The starting design was a nanobody set against a nuclear transport factor 2 family protein from Chryseobacterium, possibly a single domain of it.

Target: MKNADTIMIKSVFADNAILQTITKSDVVKTEKLQNFLSSFSKLSKNDADEKIKFEAINIDGNLASVFTPYEFYYKGKFSHCGANSFQLVKQNNVWKIQYLIDTRRTNCNK

Starting nanobody: EVQLVESGGGLVQPGGSLRLSCAASGFTVSKYLMSWVRQAPGKGLEWVSYISHLPDMINYADSVKGRFTISRDNSKNTLYLQMNSLRAEDTASYYCARYSILFPEARVWGQGTLVTVSS

Predicted structure:
Amino acid sequence: MKNADTIMIKSVFADNAILQTITKSDVVKTEKLQNFLSSFSKLSKNDADEKIKFEAINIDGNLASVFTPYEFYYKGKFSHCGANSFQLVKQNNVWKIQYLIDTRRTNCNK
Amino acid sequence: EVQLVESGGGLVQPGGSLRLSCAASGFTVSKYLMSWVRQAPGKGLEWVSYISHLPDMINYADSVKGRFTISRDNSKNTLYLQMNSLRAEDTASYYCARYSILFPEARVWGQGTLVTVSS
Repeated sequence: MKNADTIMIKSVFADNAILQTITKSDVVKTEKLQNFLSSFSKLSKNDADEKIKFEAINIDGNLASVFTPYEFYYKGKFSHCGANSFQLVKQNNVWKIQYLIDTRRTNCNK
Repeated sequence: EVQLVESGGGLVQPGGSLRLSCAASGFTVSKYLMSWVRQAPGKGLEWVSYISHLPDMINYADSVKGRFTISRDNSKNTLYLQMNSLRAEDTASYYCARYSILFPEARVWGQGTLVTVSS
């Protein structure tokens, strides 16, 4: 279980991909890809759900920009929301995430 | 409730073909990164293939390239794995999975379907 998901998720990212989270509106945290990948070694219990929408998809050749608002639920109850902003590159005919930045907040759904 | 149900496994001779299905409920397959993962008897899990929410974002493990094809039918909310030129080493339980890129705790697994390749 552990290594298969880590290998698959690593293959979705470009080698030098940047991962960031915008906290509390004024701080950007950068996470090392290796630390992020290690989080996939834990088992999941099918009790969390991320509901996403595709608000924008833009493609120009080997570049794609994808913006996905999301809501996160735990055991059927709302937990938090935010958005994912992806910059994807096409390398050797495979799309990979070059940059991912997200927000997380609890003031949602107005 | 989010659920994944695999089907289509069985006994097949080397060189044969099978198509596995993964029926999804509680979410829209085309909105998520989906994969096939397999576990041979007594072995660990091996990633096989993924398909993403961009139409051409597909990848395969080296061990199956050219023999297996991942696809989805959005009208049936179903993920497929077409397996051709099967070999004894392809014998495994095959699982489909839904991923959240950002939240590993939101991974969802099916129960698996057994593929046995034997003469």

Numbering is sequential along each chain and follows no antibody scheme. All structures were modelled, and the effect of each swap was inferred from the predicted interface, not measured.

CDR3 supplied much of the contact. Its Ile101, Leu102 and Phe103 lay against the target's sheet and nearby side chains, while Arg98 and Arg107 formed salt bridges with target Asp49 and Asp5. CDR1 and CDR2 reached target Phe54, Val66, Leu88 and Trp95, and the helix bearing Met8. This design was the initial reference, and each variant was built on and compared with the best design so far.

Phenylalanine in place of His53 in CDR2, with asparagine in place of Glu105 in CDR3, was expected to enhance affinity. His53 had touched only target Phe54, whereas phenylalanine also reached Val66 and Phe86, a greasy patch suited to a nonpolar ring. Asn105 gave up contact with target Phe72 but made backbone hydrogen bonds to Asp47 and Ala48 and a side-chain bond to Asp47. Either swap could have been responsible, and both entered the reference.

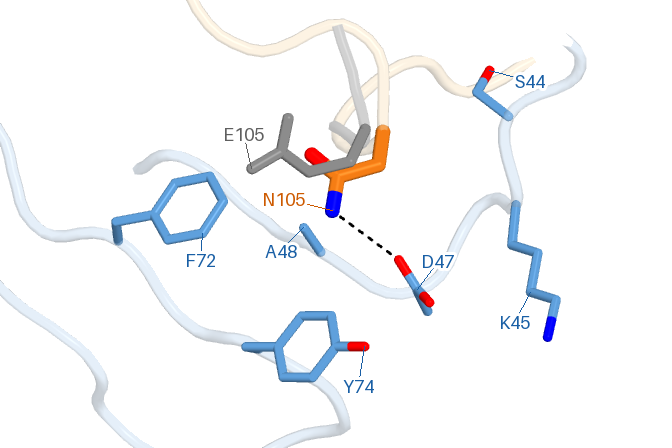
Asparagine in place of Glu105 near target Asp47, Ala48 and Phe72, with the old side chain gray, the new one orange and target residues blue. Only one of the repeated predictions is pictured each time, with dashes for its possible hydrogen bonds; a bond that most other predictions lack is treated as absent in the text.

With phenylalanine in place of Tyr50 in CDR2 and tyrosine in place of Leu102, predicted affinity was much lower. Removing the hydroxyl at 50 cost a hydrogen bond to the backbone of target Ser11. Leu102 had nestled against target Phe36, Leu100 and Asp102, but tyrosine only grazed Asn84 and Arg104. Asn105 also lost its backbone bonds, suggesting that the loop had shifted.

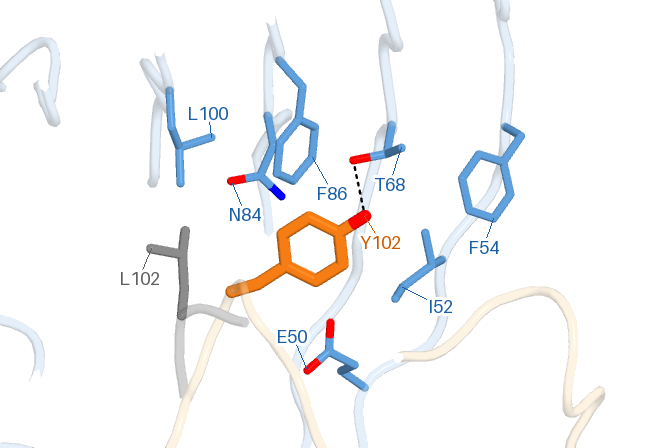
Tyrosine in place of Leu102, with target Asn84, Phe86 and Leu100.

Asparagine in place of Ser30 in CDR1 and histidine in place of Phe103 were together predicted to be deleterious. Position 30 went from marginal contact to none that persisted. Histidine kept the target's Tyr70 and Phe72 as neighbours and hydrogen-bonded to Glu50 and His80, but lost Arg104. Those bonds may not have repaid the burial of a smaller, more polar ring.

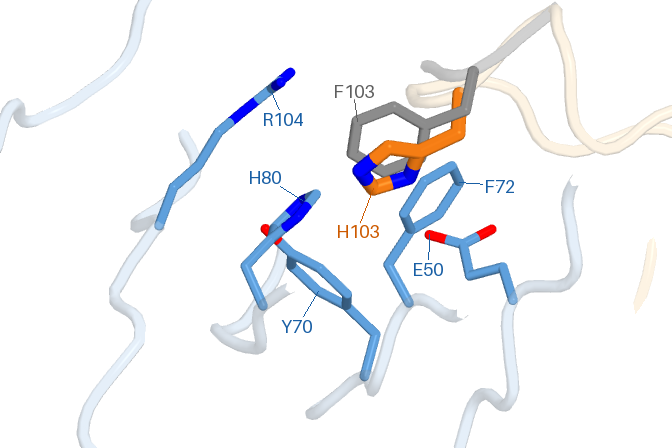
Histidine in place of Phe103 among target Glu50, Tyr70, Phe72, His80 and Arg104.

Serine in place of Ile101, on its own, lowered predicted affinity. Isoleucine had sat against target Phe13, Phe86 and Ile97. Serine instead hydrogen-bonded to target Glu50, and the binder's Phe103 lost contact with Glu50 and Tyr70. The site evidently needed hydrophobic bulk more than extra polar bonds.

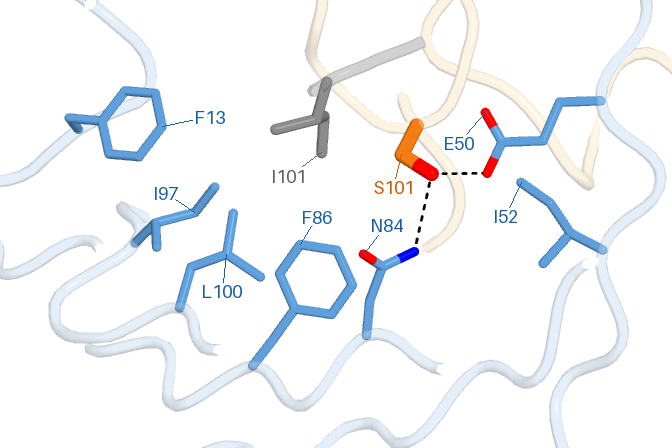
Serine in place of Ile101, with target Phe13, Glu50, Phe86 and Ile97.

Next came phenylalanine in place of Lys31 in CDR1 and histidine in place of Tyr99 in CDR3, a pair predicted to be beneficial. Phe31 met target Phe54 as lysine had, perhaps as a better partner for an aromatic ring. His99 stayed against target Met8 but dropped the hydrogen bond to Asp5. The contacts offered no clear explanation for the gain. Both swaps were carried forward.

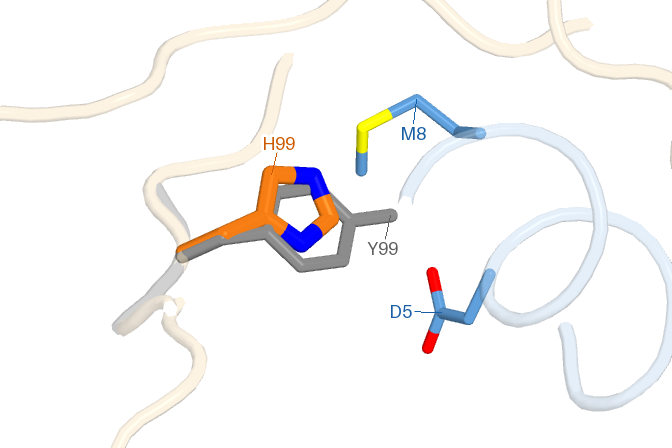
Histidine in place of Tyr99 beside target Asp5 and Met8.

Tyrosine in place of Phe103 was predicted to be neutral. The ring remained against target Glu50 and Phe72 and gained a hydrogen bond to His80, while contact with Tyr70 and Arg104 lapsed. A six-membered aromatic ring apparently served with or without a hydroxyl. The reference kept phenylalanine.

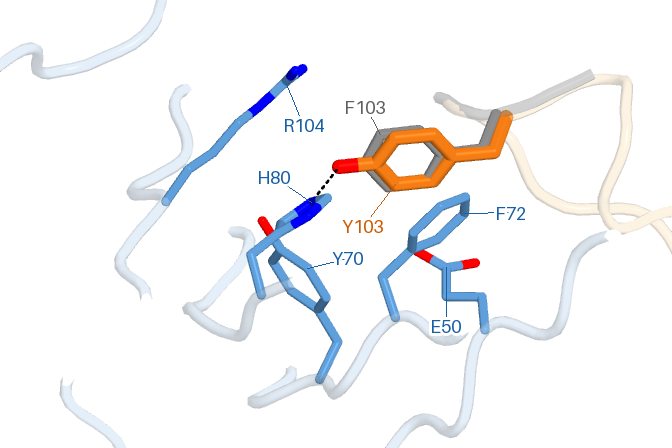
Tyrosine in place of Phe103, with target Glu50, Phe72 and His80.

Predicted affinity was higher with phenylalanine in place of Ser52 in CDR2. Serine had made no lasting contact, and the new ring only brushed target Val12. Around it, however, the binder's Phe31, Tyr50 and Leu54 picked up target Lys53, Ser11 and Ala64, respectively, although Asp56 lost its bonds to target Lys90 and Trp95. The benefit was probably indirect, through the seating of the loops. This variant became the reference.

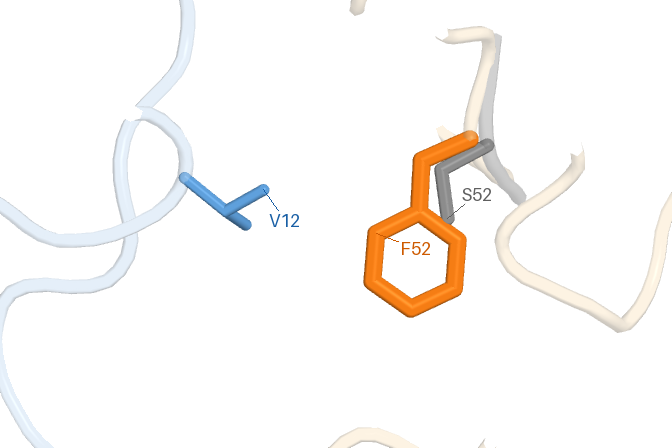
Phenylalanine in place of Ser52 near target Val12.

Serine in place of Arg98, combined with valine in place of Phe103, was expected to reduce affinity sharply. The salt bridge to target Asp49 disappeared. Valine touched target Phe40, Ala48 and Phe72 but left Glu50, Tyr70, His80 and Arg104, so hydrophobicity without a ring seemed insufficient, though the lost charge pair could also have accounted for the drop.

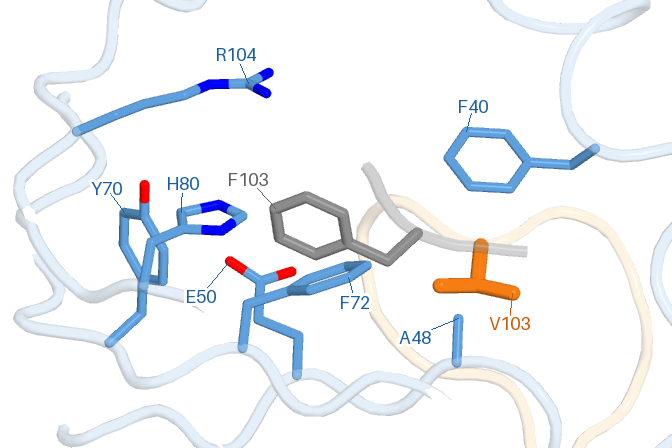
Valine in place of Phe103, with target Phe40, Ala48, Tyr70 and Phe72.

A variant with histidine in place of Ser35 in CDR1 and serine in place of Phe53 had far lower predicted affinity. Histidine made fuller contact with target Met8. Serine, however, abandoned the patch of target Phe54, Val66, Phe86 and Leu88, and the binder's Leu54 and Pro55 shifted toward it. Vacating that patch was the likelier cause, consistent with the earlier gain when phenylalanine arrived.

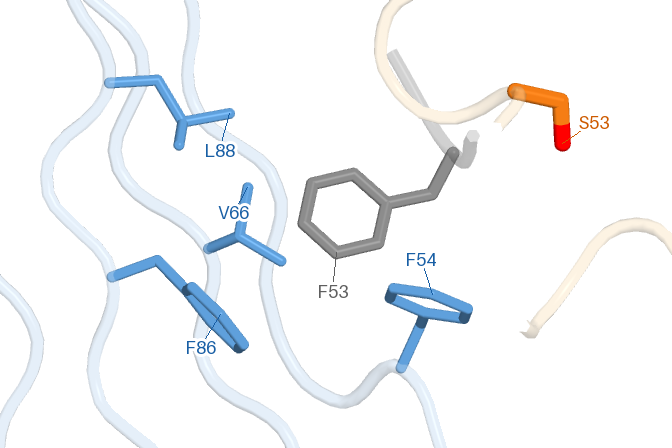
Serine in place of Phe53, with target Phe54, Val66, Phe86 and Leu88.

Isoleucine in place of Leu102 and asparagine in place of Ala106 were predicted to be strongly deleterious as a pair. Asn106 kept target Ala48 but lost Asp49. Isoleucine, like tyrosine before it, let go of target Phe36, Leu100 and Asp102, and it merely skimmed Glu50. Since isoleucine is leucine's size but branches nearer the backbone, shape may have mattered here.

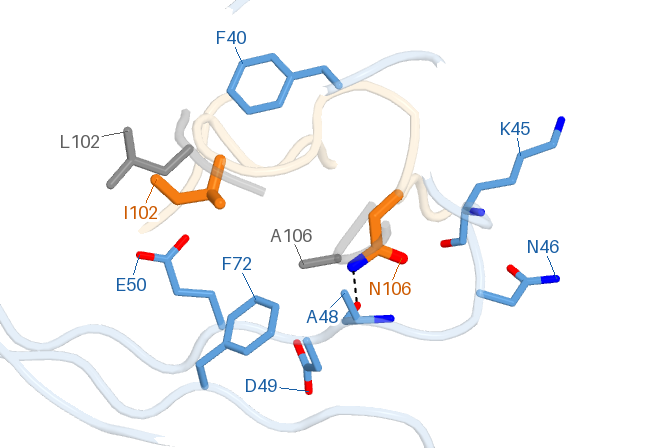
Isoleucine in place of Leu102 and asparagine in place of Ala106, with target Ala48, Asp49 and Glu50.

Methionine in place of both Asp56 in CDR2 and Ser100 in CDR3 brought predicted affinity down steeply. Position 56 was peripheral before and after. Met100 spread over target Ala48, Asp49 and Glu50 but could not replace the serine's hydrogen bond to Glu50. The binder's Tyr32 also came away from target Ile52, hinting at crowding.

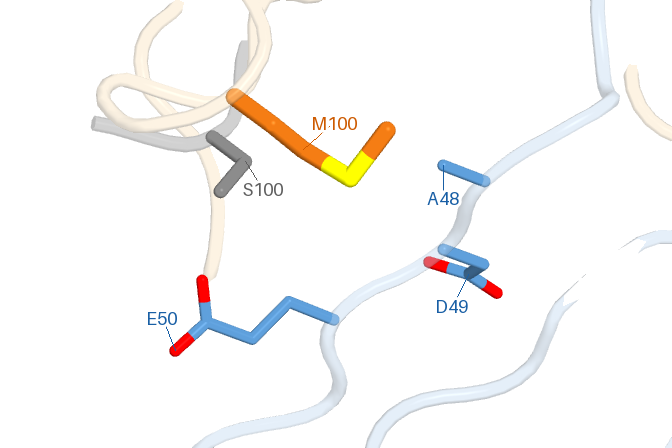
Methionine in place of Ser100 beside target Ala48, Asp49 and Glu50.

Asparagine in place of Phe103 was expected to cause a large loss of affinity. Of the ring's partners on the target, only Phe72 remained, and the binder's Ile101 and Leu102 lost target Ile97 and Phe36. As a lone swap, this was the clearest evidence that the ring mattered, probably by anchoring the neighbouring residues too.

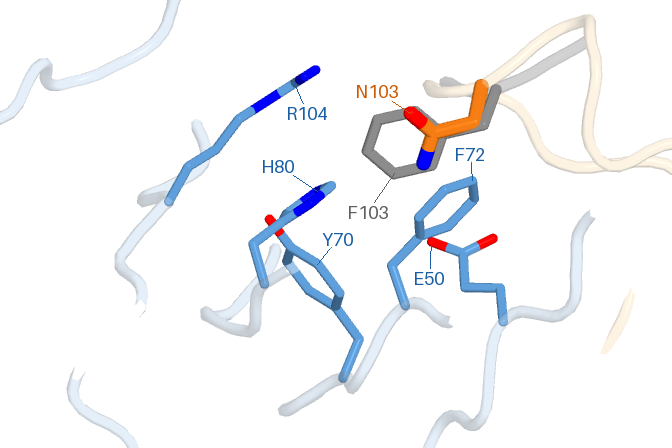
Asparagine in place of Phe103, with target Glu50, Tyr70, Phe72, His80 and Arg104.

With valine in place of Ile58 in CDR2 and proline in place of Arg107, predicted affinity fell substantially. Position 58 only grazed target Val94 either way. Proline removed the salt bridge to target Asp5, and the bridge from the binder's Arg98 to target Asp49 went as well. Both lost charge and a constrained backbone were plausible causes.

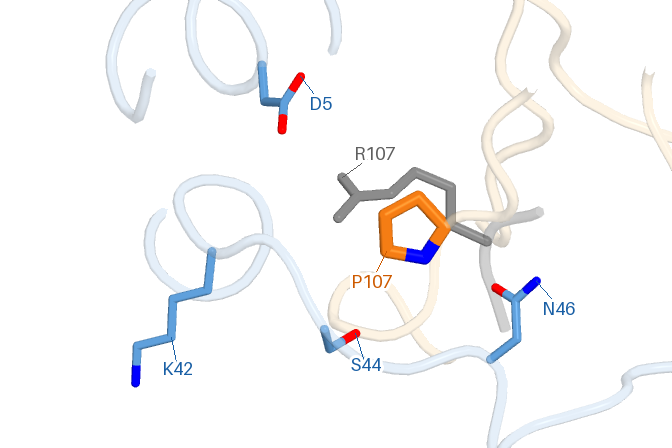
Proline in place of Arg107, with target Asp5, Lys42, Ser44 and Asn46.

Aspartate in place of Asn105, with lysine in place of Arg107, left predicted affinity about the same. Lysine preserved the salt bridge to target Asp5. Aspartate kept the backbone bonds to target Asp47 and Ala48 and added bonds to Lys45 and Asn46, but set its negative charge close to Asp47, which may have offset them. Neither swap was kept.

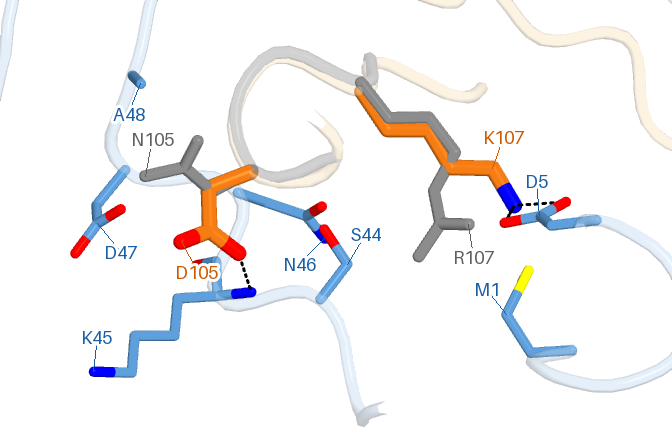
Aspartate in place of Asn105 and lysine in place of Arg107, with target Asp5, Lys45, Asn46 and Asp47.

Tyrosine in place of Ser100 was predicted to be highly deleterious. It traded the hydrogen bond to target Glu50 for one to Asp49 and lay across both residues. As with methionine here, the binder's Tyr32 lost its bond to the backbone of target Ile52, and Phe31 lost target Lys53. A bulky side chain seemed to push CDR1 out of position.

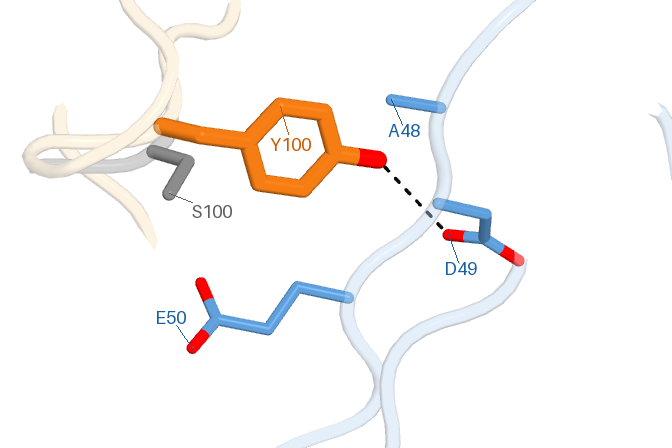
Tyrosine in place of Ser100 beside target Asp49 and Glu50.

For valine in place of Met57 in CDR2 and serine in place of Asn105, predicted affinity was much lower. The shorter valine still touched target Trp95 but no longer reached Leu88. Serine retained the backbone bond to target Ala48 and lost both bonds to Asp47. Each swap gave something up, and their shares could not be separated.

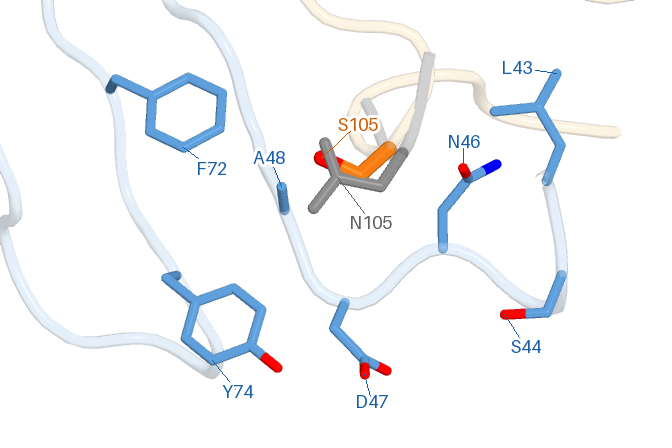
Serine in place of Asn105 near target Asp47 and Ala48.

The best design overall was the variant that introduced Phe52, which also carried Phe31, Phe53, His99 and Asn105. Its predicted affinity was far higher than that of the start, and its interface was modelled with confidence.

Final nanobody: EVQLVESGGGLVQPGGSLRLSCAASGFTVSFYLMSWVRQAPGKGLEWVSYIFFLPDMINYADSVKGRFTISRDNSKNTLYLQMNSLRAEDTASYYCARHSILFPNARVWGQGTLVTVSS

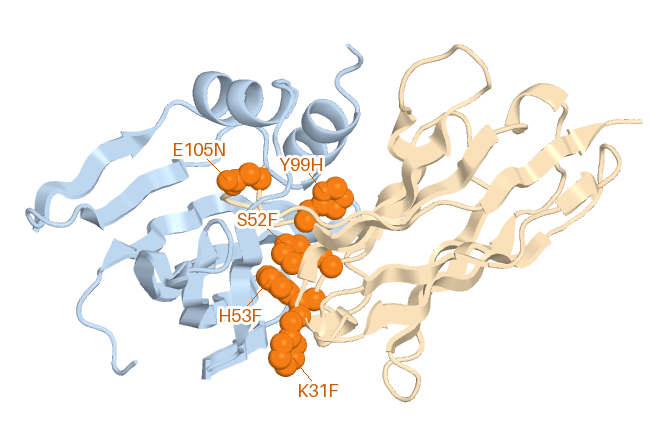
The final complex, with the target pale blue, the binder pale orange and the side chains that differ from the start as orange spheres.

On this target, the predictions favored a hydrophobic CDR3 tip. Single swaps supported isoleucine at binder position 101, against target Phe13 and Ile97, and phenylalanine or tyrosine at 103, beside target Phe72 and His80. They also favored a small serine at 100, bonded to target Glu50, and phenylalanine at 52, apparently for its effect on its neighbours.

Paired swaps pointed, less certainly, to binder Leu102 against target Phe36 and Leu100, Phe53 on the patch around target Val66 and Phe86, and asparagine or aspartate at 105 along the backbone of target Asp47 and Ala48. They also favored positive charges at binder 98 and 107, facing target Asp49 and Asp5, and keeping the binder's Tyr50 and Met57. The changes to avoid, by these predictions, were bulk at 100, proline at 107, and small or polar replacements at 53, 101 and 103, even when they offered new hydrogen bonds.